Designing a minibinder against a Planctomycetaceae isochorismatase hydrolase

A phenylalanine in a surface loop is the landmark of this site on the target, an isochorismatase hydrolase from Planctomycetaceae. Around it lie small residues, leucines, charged side chains and exposed backbone, which a 93-residue minibinder meets with two helices and its C-terminal tail. All structures and binding outcomes described here are computed predictions, not measurements.

Target sequence: MSNYVRSAQLASPDQCFVVVSDIQDRLMEVLPDREHLLERSQMLLEGAKLLSIPIVGTEQYPQGLGETVPEIQPYLDNPPAKKRFSCVEALDIPPAAEREDGRFRAVIVGIEAHICVQQTAFDLLSLGYEVIIPADAIDSISESDWHLALRRMESAGMTVTSVQSLLFEWCETAEHPQFKAISRLVQGKV

Starting binder sequence: SKKRRQTRIFLLVMKSFLQRFVDRVAPFFVERFGKNLLIIMKKHGIATPDMIERLKKALDAFQKGEHSTKDFAKFLIELLKEVLEKYFPGEQN

Backbone model:
């Protein structure tokens, strides 16, 4: 038996859940790189499904901003509508210590990085969660707002990473039962 | 067990966060951490009656403005160390 002890800084699938913030028709239309955000978000969400990580998400004022885009819709079950920018209220997310499933690490994807994502991230941090931000799965209309949001969140002690980095962190080893599926997903060979 | 492993890791993450940010933590933040620690200690039976009483008193004093945010954060770090040493001995990371 190995003497290996996994660092507490490395996330395991049973510690995580994913929040999808407002990936909606009208918001996506104005992003500078809609296709990149969708590719990265779908990659993360498909990996989460393969690893049995819960996914929840919201819609900001869908009467005006449209519904969740078709590419993301299959991952969400009746995402609640909200007008508050933070997702926490609409999702009724409890303090981390009160969760029955023990999932104290929150992964956030979606838009906009400096509005709904950032406000959700700070609310989750205040509720005692470790917050994980795959930077390539969040976006803003303005690149400078994306940079400023990431800088602020990292400075507050949130974890900034990438979708690929997180997926392989969740697998831990090449011997993981889902390793080949995750590897194909990252390479675009789903 | 999975629940025991999750609890240990959560406590380590809480401690690591407080240690890294002891000089910059906001008051509401350390208050929430204190409340979360109390919940975890009771929920999983990983505290002596003395540990629980000390945390309750410190949290009350902090809420009344009797302790600085930094001092309360340092108290939480030390209590987390005690809990980890007593209930998860020899387990690091």
């Amino acid at each position: 038996m190995s003497n290996y002890v996994r660092s507490a800084q490395l996330a395991s699938p049973d510690q995580c859940f994913v929040v999808v913030s407002d990936i909606q028709d009208r918001l996506m239309e104005v992003l500078p790189d809609r296709e990149h955000l969708l590719e990265r978000s779908q990659m993360l969400l498909e990996g989460a499904k393969l690893l049995s990580i819960p996914i929840v998400g919201t819609e900001q004022y869908p009467q005006g901003l449209g519904e969740t885009v078709p590419e993301i819709q299959p991952y969400l079950d009746n995402p609640p509508a909200k007008k508050r920018f933070s997702c926490v209220e609409a999702l009724d997310i409890p303090p981390a210590a009160e969760r029955e499933d023990g999932r104290f690490r929150a992964v956030i994807v979606g838009i906009e990085a400096h509005i709904c994502v950032q406000q959700t991230a700070f609310d989750l941090l205040s509720l005692g969660y470790e917050v994980i931000i795959p930077a390539d799965a969040i976006d803003s209309i303005s690149e400078s707002d994306w940079h400023l949001a990431l800088r602020r969140m990292e400075s507050a002690g949130m974890t900034v990473t990438s979708v690929q980095s997180l997926l392989f962190e969740w697998c831990e080893t090449a011997e993981h039962p889902q390793f080949k599926a995750i590897s194909r997903l990252v390479q675009g060979k789903v | 067990s999975k629940k025991r492993r999750q609890t240990r890791i959560f406590l380590l993450v809480m401690k690591s966060f407080l240690q890294r940010f002891v000089d910059r933590v906001a008051p509401f933040f350390v208050e929430r951490f204190g409340k979360n620690l109390l919940i975890i200690m009771k929920k999983h039976g990983i505290a002596t009656p003395d540990m629980i009483e000390r945390l309750k008193k410190a949290l009350d004093a902090f809420q009344k403005g009797e302790h600085s945010t930094k001092d309360f954060a340092k108290f939480l770090i030390e209590l987390l160390k005690e809990v980890l040493e007593k209930y998860f001995p020899g387990e690091q990371n």

That phenylalanine is target F104, and I9, F10 and V13 of the binder's first helix rest against it. The second helix runs past target A97 and L125 to L127, while the tail reaches target V5 to A8. Each mutant is made from and compared with the current lead, the best design so far, beginning with the starting binder.

1. Problem: Is a gain, a loss or no change in binding predicted from R20I? Solution: A large loss. Binder R20, in the first helix, only grazes target G157, yet the mutant has no reliable bound arrangement. Isoleucine removes a positive charge and adds a branched, nonpolar group, but so slight a contact does not explain the effect. R20 stays.

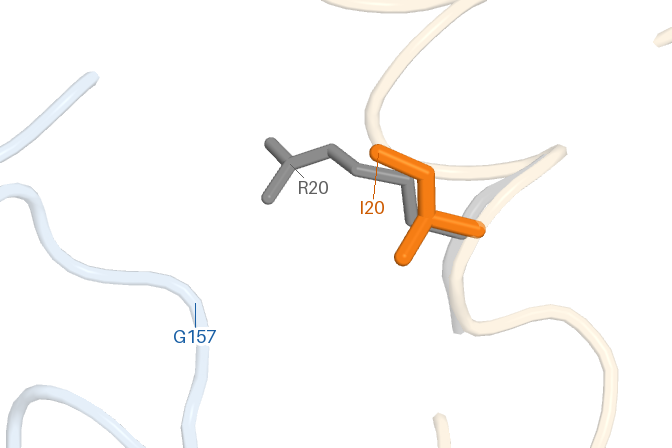
R20I is overlaid on the earlier design's pose near target G157, with the old side chain gray, the new one orange and the target blue. Each close-up shows one of several predicted models, with close polar atoms joined by dashes; the description keeps to bonds found in a majority of the models.

2. Problem: Is predicted binding lost with N36E? Solution: Yes, it declines sharply. Binder N36, in the second helix, lies against target A97 and hydrogen-bonds to the backbone of target L127. The mutant cannot be placed with confidence. Glutamate is longer, charged and lacks the amide's hydrogen-bond donor, so it probably cannot make the same backbone link. N36 is kept.

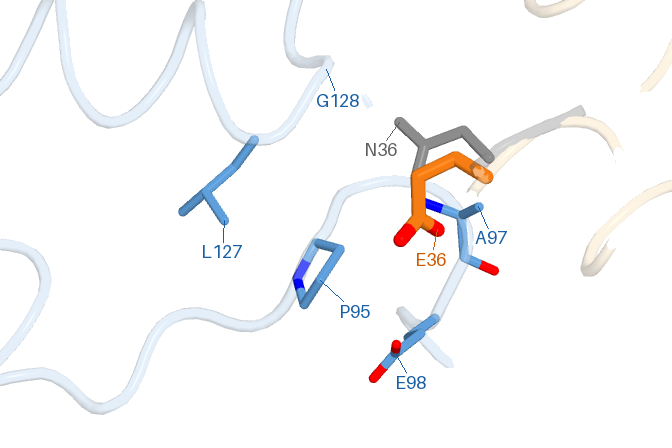
N36E is overlaid on the earlier pose beside target A97, E98, L127 and G128.

3. Problem: Is I39W harmful or helpful to the modelled complex? Solution: Very harmful. Binder I39, in the second helix, rests on target A97, and with tryptophan the binder's position becomes uncertain. The bulky indole may not fit where the helix passes close to this alanine. The mutation is dropped.

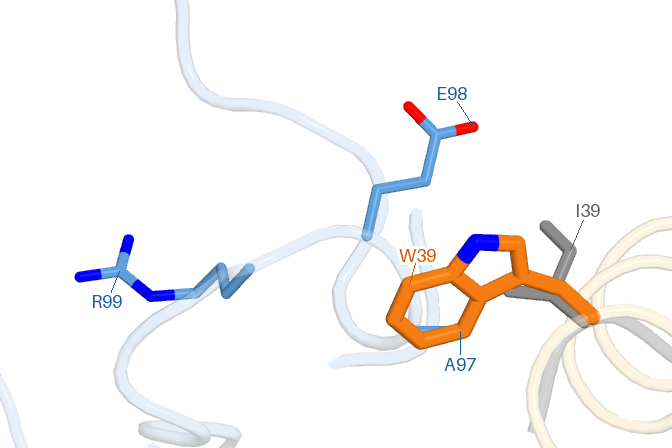
I39W is overlaid on the earlier pose beside target A97, E98 and R99.

4. Problem: What does I9D do to predicted binding? Solution: It enhances binding greatly. Binder I9, in the first helix, touches target A8, Q15 and F104. Aspartate still lies against A8 and F104, but also hydrogen-bonds to Q15 and forms a salt bridge with target R105. It likely satisfies polar partners that a hydrocarbon side chain cannot. This mutant becomes the current lead.

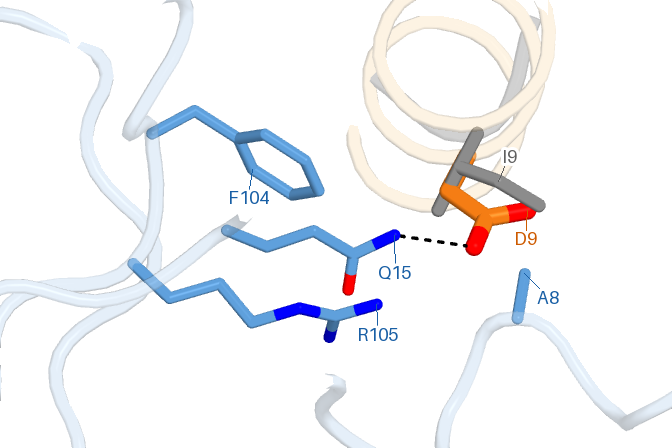
I9D is shown with target A8, Q15, F104 and R105.

5. Problem: Would the F21M mutant be expected to lose its grip on the target? Solution: No, its grip stays about the same. Binder F21, in the first helix, covers target A156 and G157, whereas methionine meets only A156. A flexible nonpolar chain seems adequate against these small residues. The current lead keeps F21.

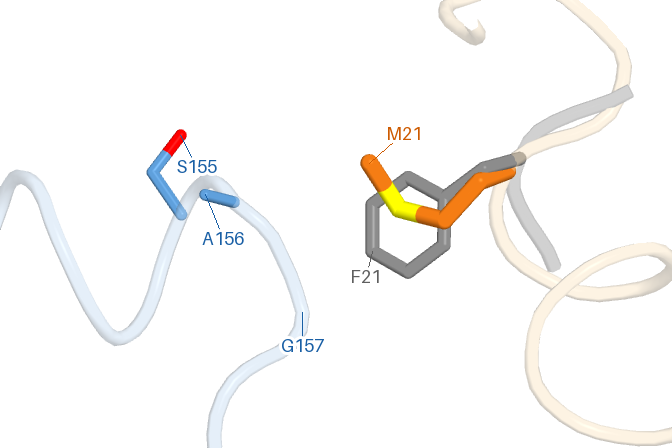
F21M is shown with target S155, A156 and G157.

6. Problem: Would F28D be a gain or a loss for computed binding? Solution: Neither one. Binder F28, in the second helix, leans on target S126, while aspartate finds no lasting partner. Binder V13 gains contact with target A8, but binder R24, R32 and N93 lose their respective contacts with target S155, P95 and S7. The ring appears dispensable, though the mutation is not carried forward.

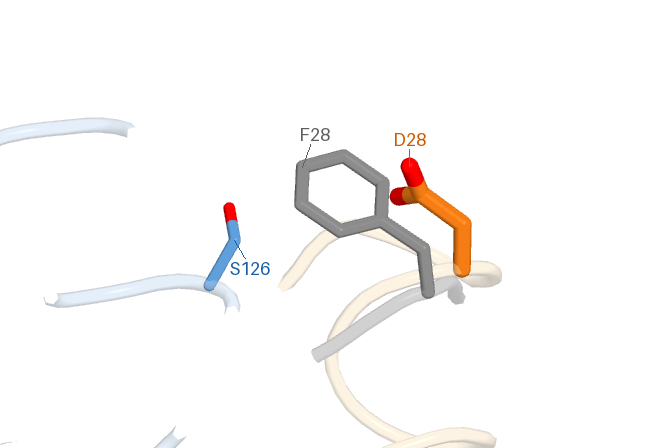
F28D is shown with target S126.

7. Problem: Does I40L bring a predicted gain, a loss or no change? Solution: Essentially no change. Either side chain at this second-helix position rests on target A97, as is reasonable for nonpolar isomers. Elsewhere, binder V13 loses touch with target E130 at no evident cost. The current lead keeps I40.

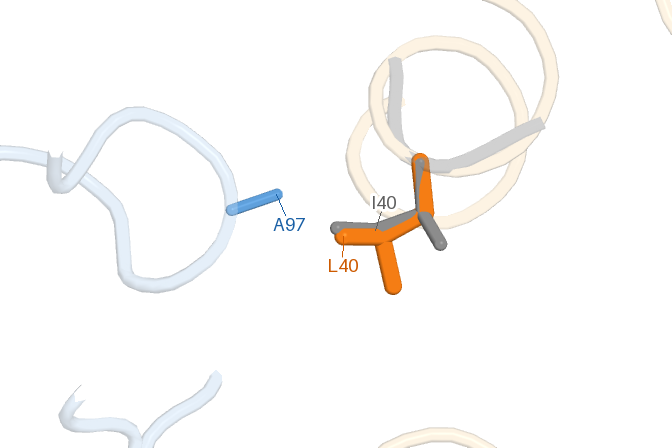
I40L is shown with target A97.

8. Problem: Is modelled binding lost with F17S? Solution: Yes, it declines. Binder F17, in the first helix, spans target L125 and G157, and serine holds no persistent contact with the target. The short polar side chain probably leaves this nonpolar patch uncovered. F17 stays.

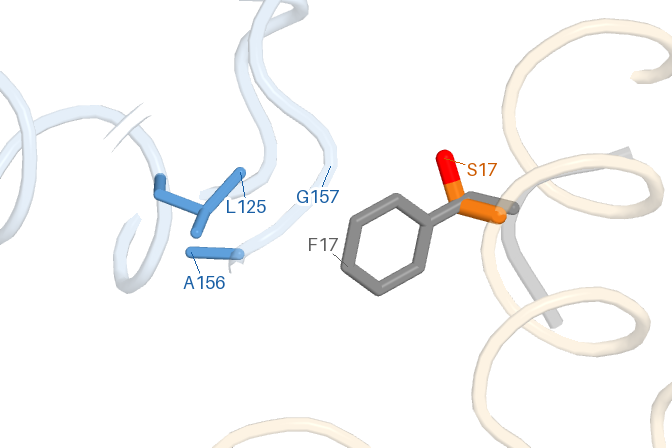
F17S is shown with target L125, A156 and G157.

9. Problem: Is V13D predicted to harm or help the complex? Solution: It harms it severely. Binder V13, in the first helix, sits against target F104 and E130, and the mutant has no dependable placement. A carboxylate here would plausibly be partly buried beside the ring and repelled by E130. Aspartate thus suits binder position 9 but not the position one turn along, and V13 is retained.

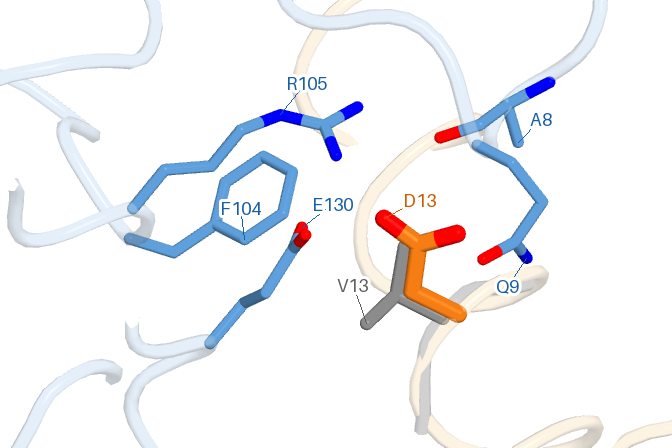
V13D is overlaid on the earlier pose among target A8, Q9, F104, R105 and E130.

10. Problem: How does F29V affect the binder's expected binding? Solution: It improves it. Binder F29, in the second helix, presses on target L125 and S126, which valine only brushes. The smaller side chain may let the helices settle more comfortably, but the contacts alone do not explain the gain. F29V joins I9D in the current lead.

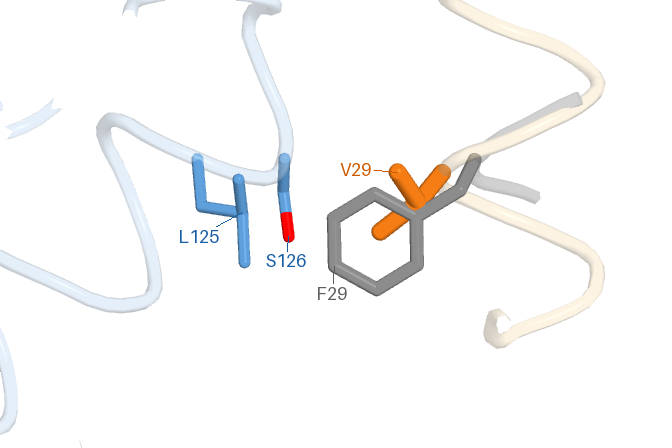
F29V is shown with target L125 and S126.

11. Problem: If the R32N mutant were made, would its predicted grip loosen? Solution: No, it holds about as well. Binder R32, in the second helix, lies along target P95 and L127. Asparagine instead hydrogen-bonds to the backbone of target S126, and binder N36 gains a hydrogen bond to the backbone of target A97. These bonds may offset the lost packing. The current lead keeps R32.

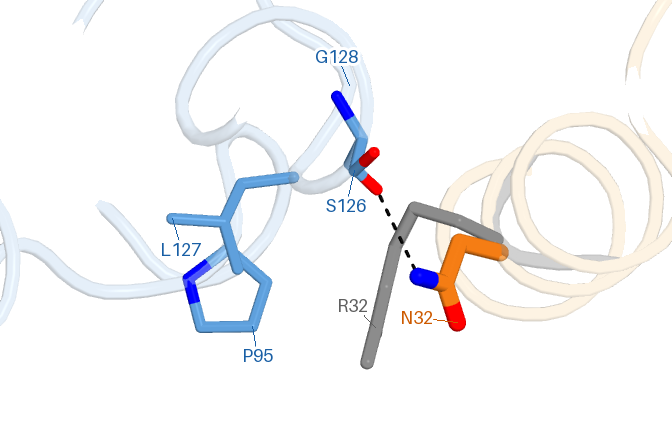
R32N is shown with target P95, S126, L127 and G128.

12. Problem: Would F33H be a gain or a loss for modelled binding? Solution: Neither. Binder F33, in the second helix, rests on target G128, and so does histidine. Glycine leaves its backbone accessible, and either flat ring seems able to cover it. The current lead is unchanged.

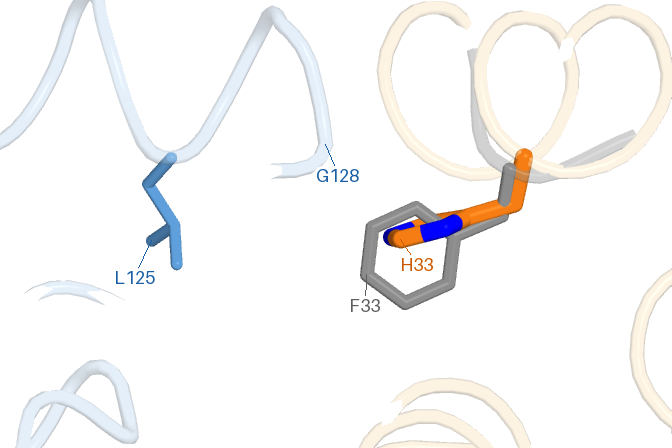
F33H is shown with target L125 and G128.

13. Problem: Is the computed result of E91Y a gain, a loss or no change? Solution: No appreciable change. Binder E91, in the tail, skims target V5, while tyrosine has no stable contact. Binder Q92 now meets V5, and binder N93 gives up its packing on target V5 and S7 and its hydrogen bond to the V5 backbone. The tail seems to tolerate rearrangement. E91 stays.

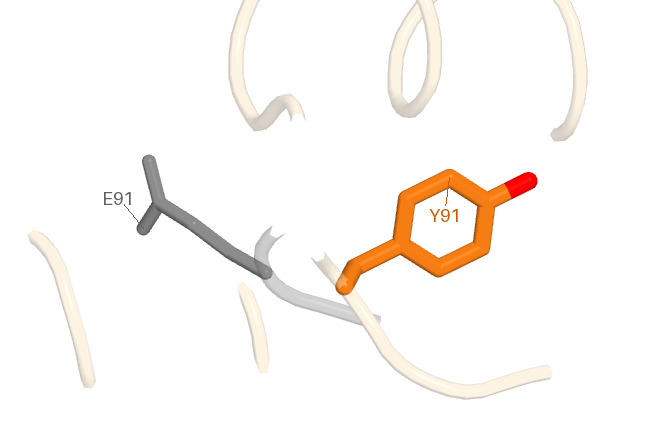
E91Y is shown with no target residue near enough to be drawn.

14. Problem: Is predicted binding lost when F10R, R32Q and N93D are combined? Solution: Yes, it falls steeply. Binder F10, in the first helix, nestles among target A96, A97 and F104. Arginine keeps F104 and hydrogen-bonds to the backbone of target G102, but leaves both alanines. In the second helix, Q32 preserves the packing on target P95 and L127. In the tail, D93 loses target V5 but touches target S7 and A8, bonding to the A8 backbone. Elsewhere, binder Q6 and V13 gain contacts, while binder R5 loses its salt bridge with target D14 and binder K43 its bond to the backbone of target A97. Placing a charge in the nonpolar niche of F10 is a plausible cause, but none of these mutations is tested alone. All are dropped.

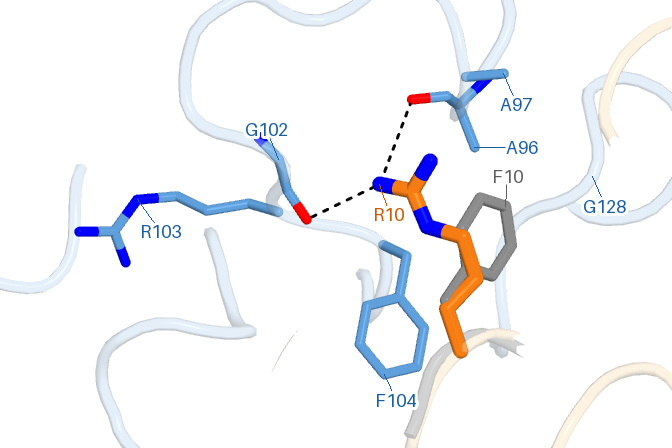
F10R is shown with target A96, A97, G102 and F104.

15. Problem: Is R5T harmful or helpful to the predicted complex? Solution: Neither; it is roughly neutral. Binder R5, early in the first helix, forms a salt bridge with target D14, whereas threonine scarcely reaches target Q15. The bridge appears to contribute little, perhaps because water competes for both charges. The current lead keeps R5.

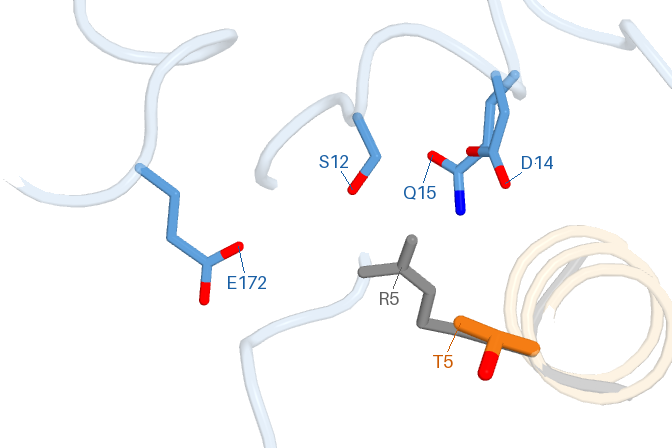
R5T is shown with target S12, D14 and Q15.

16. Problem: What is F21Y expected to do to binding? Solution: It leaves binding about the same. Binder F21 meets target A156 and G157, while tyrosine retains only G157, and binder V13 picks up target A8. As with methionine, this first-helix position seems to accept another sizeable, largely nonpolar side chain. Tyrosine is not adopted.

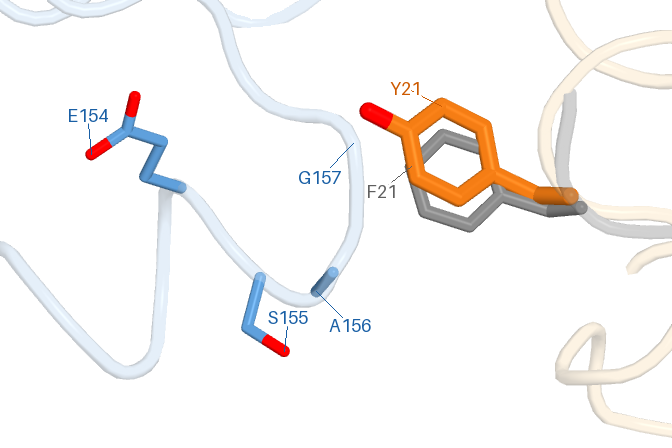
F21Y is shown with target E154, S155, A156 and G157.

17. Problem: Would a mutant carrying F21M, F33H and I40L be predicted to lose grip on the target? Solution: No, its grip would tighten. Each new side chain keeps its predecessor's partners: binder M21 meets target A156 and G157, binder H33 target G128, and binder L40 target A97. Binder D9 loses its salt bridge with target R105, and binder R24 its hydrogen bond to the backbone of target S155, so the contacts do not account for the gain. Each mutation is about neutral alone, although F21M and I40L are tested singly only before F29V. Small adjustments in fit may add up, and no one mutation earns the credit. All three are carried forward.

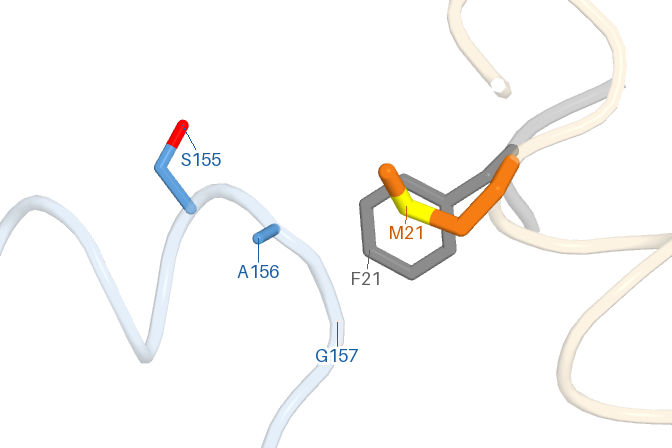
F21M is shown in the combined mutant with target S155, A156 and G157.

The best design overall carries I9D, F21M, F29V, F33H and I40L. It is predicted to bind far better than the starting binder, with a confidently modelled interface.

Final binder sequence: SKKRRQTRDFLLVMKSFLQRMVDRVAPFVVERHGKNLLILMKKHGIATPDMIERLKKALDAFQKGEHSTKDFAKFLIELLKEVLEKYFPGEQN

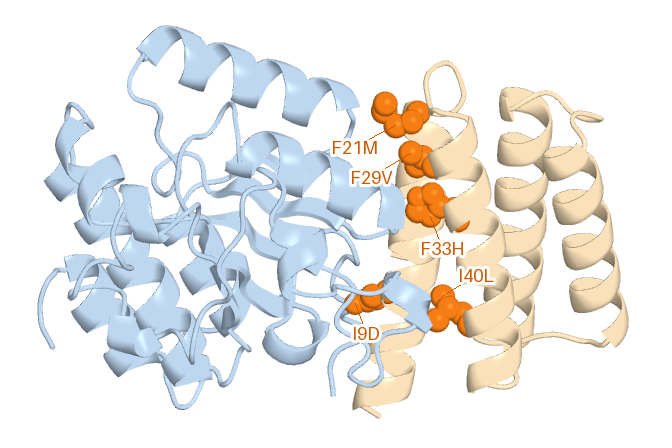
The final complex is shown with the target pale blue, the binder pale orange and the side chains that differ from the start as orange spheres.

The predictions favor a first helix that brings nonpolar side chains to target F104 and its surroundings: binder V13 against the ring, F17 over target L125 and G157, and probably F10 beside target A96 and A97. At binder position 9 they prefer aspartate to isoleucine. Its hydrogen bond to target Q15 persists in the final design, while its salt bridge with target R105 does not.

On the second helix, they favor an amide at binder N36 to meet the backbone of target L127, medium aliphatic side chains at positions 39 and 40 against target A97, and valine over phenylalanine at 29. Binder positions 5, 21, 28, 32, 33, 40 and 91 tolerate the single mutations tried, and M21, H33 and L40 are favored as a set. In the binder, the predictions argue against acidic residues at 13 or 36, serine at 17, isoleucine in place of R20, tryptophan at 39, and the combination of F10R, R32Q and N93D.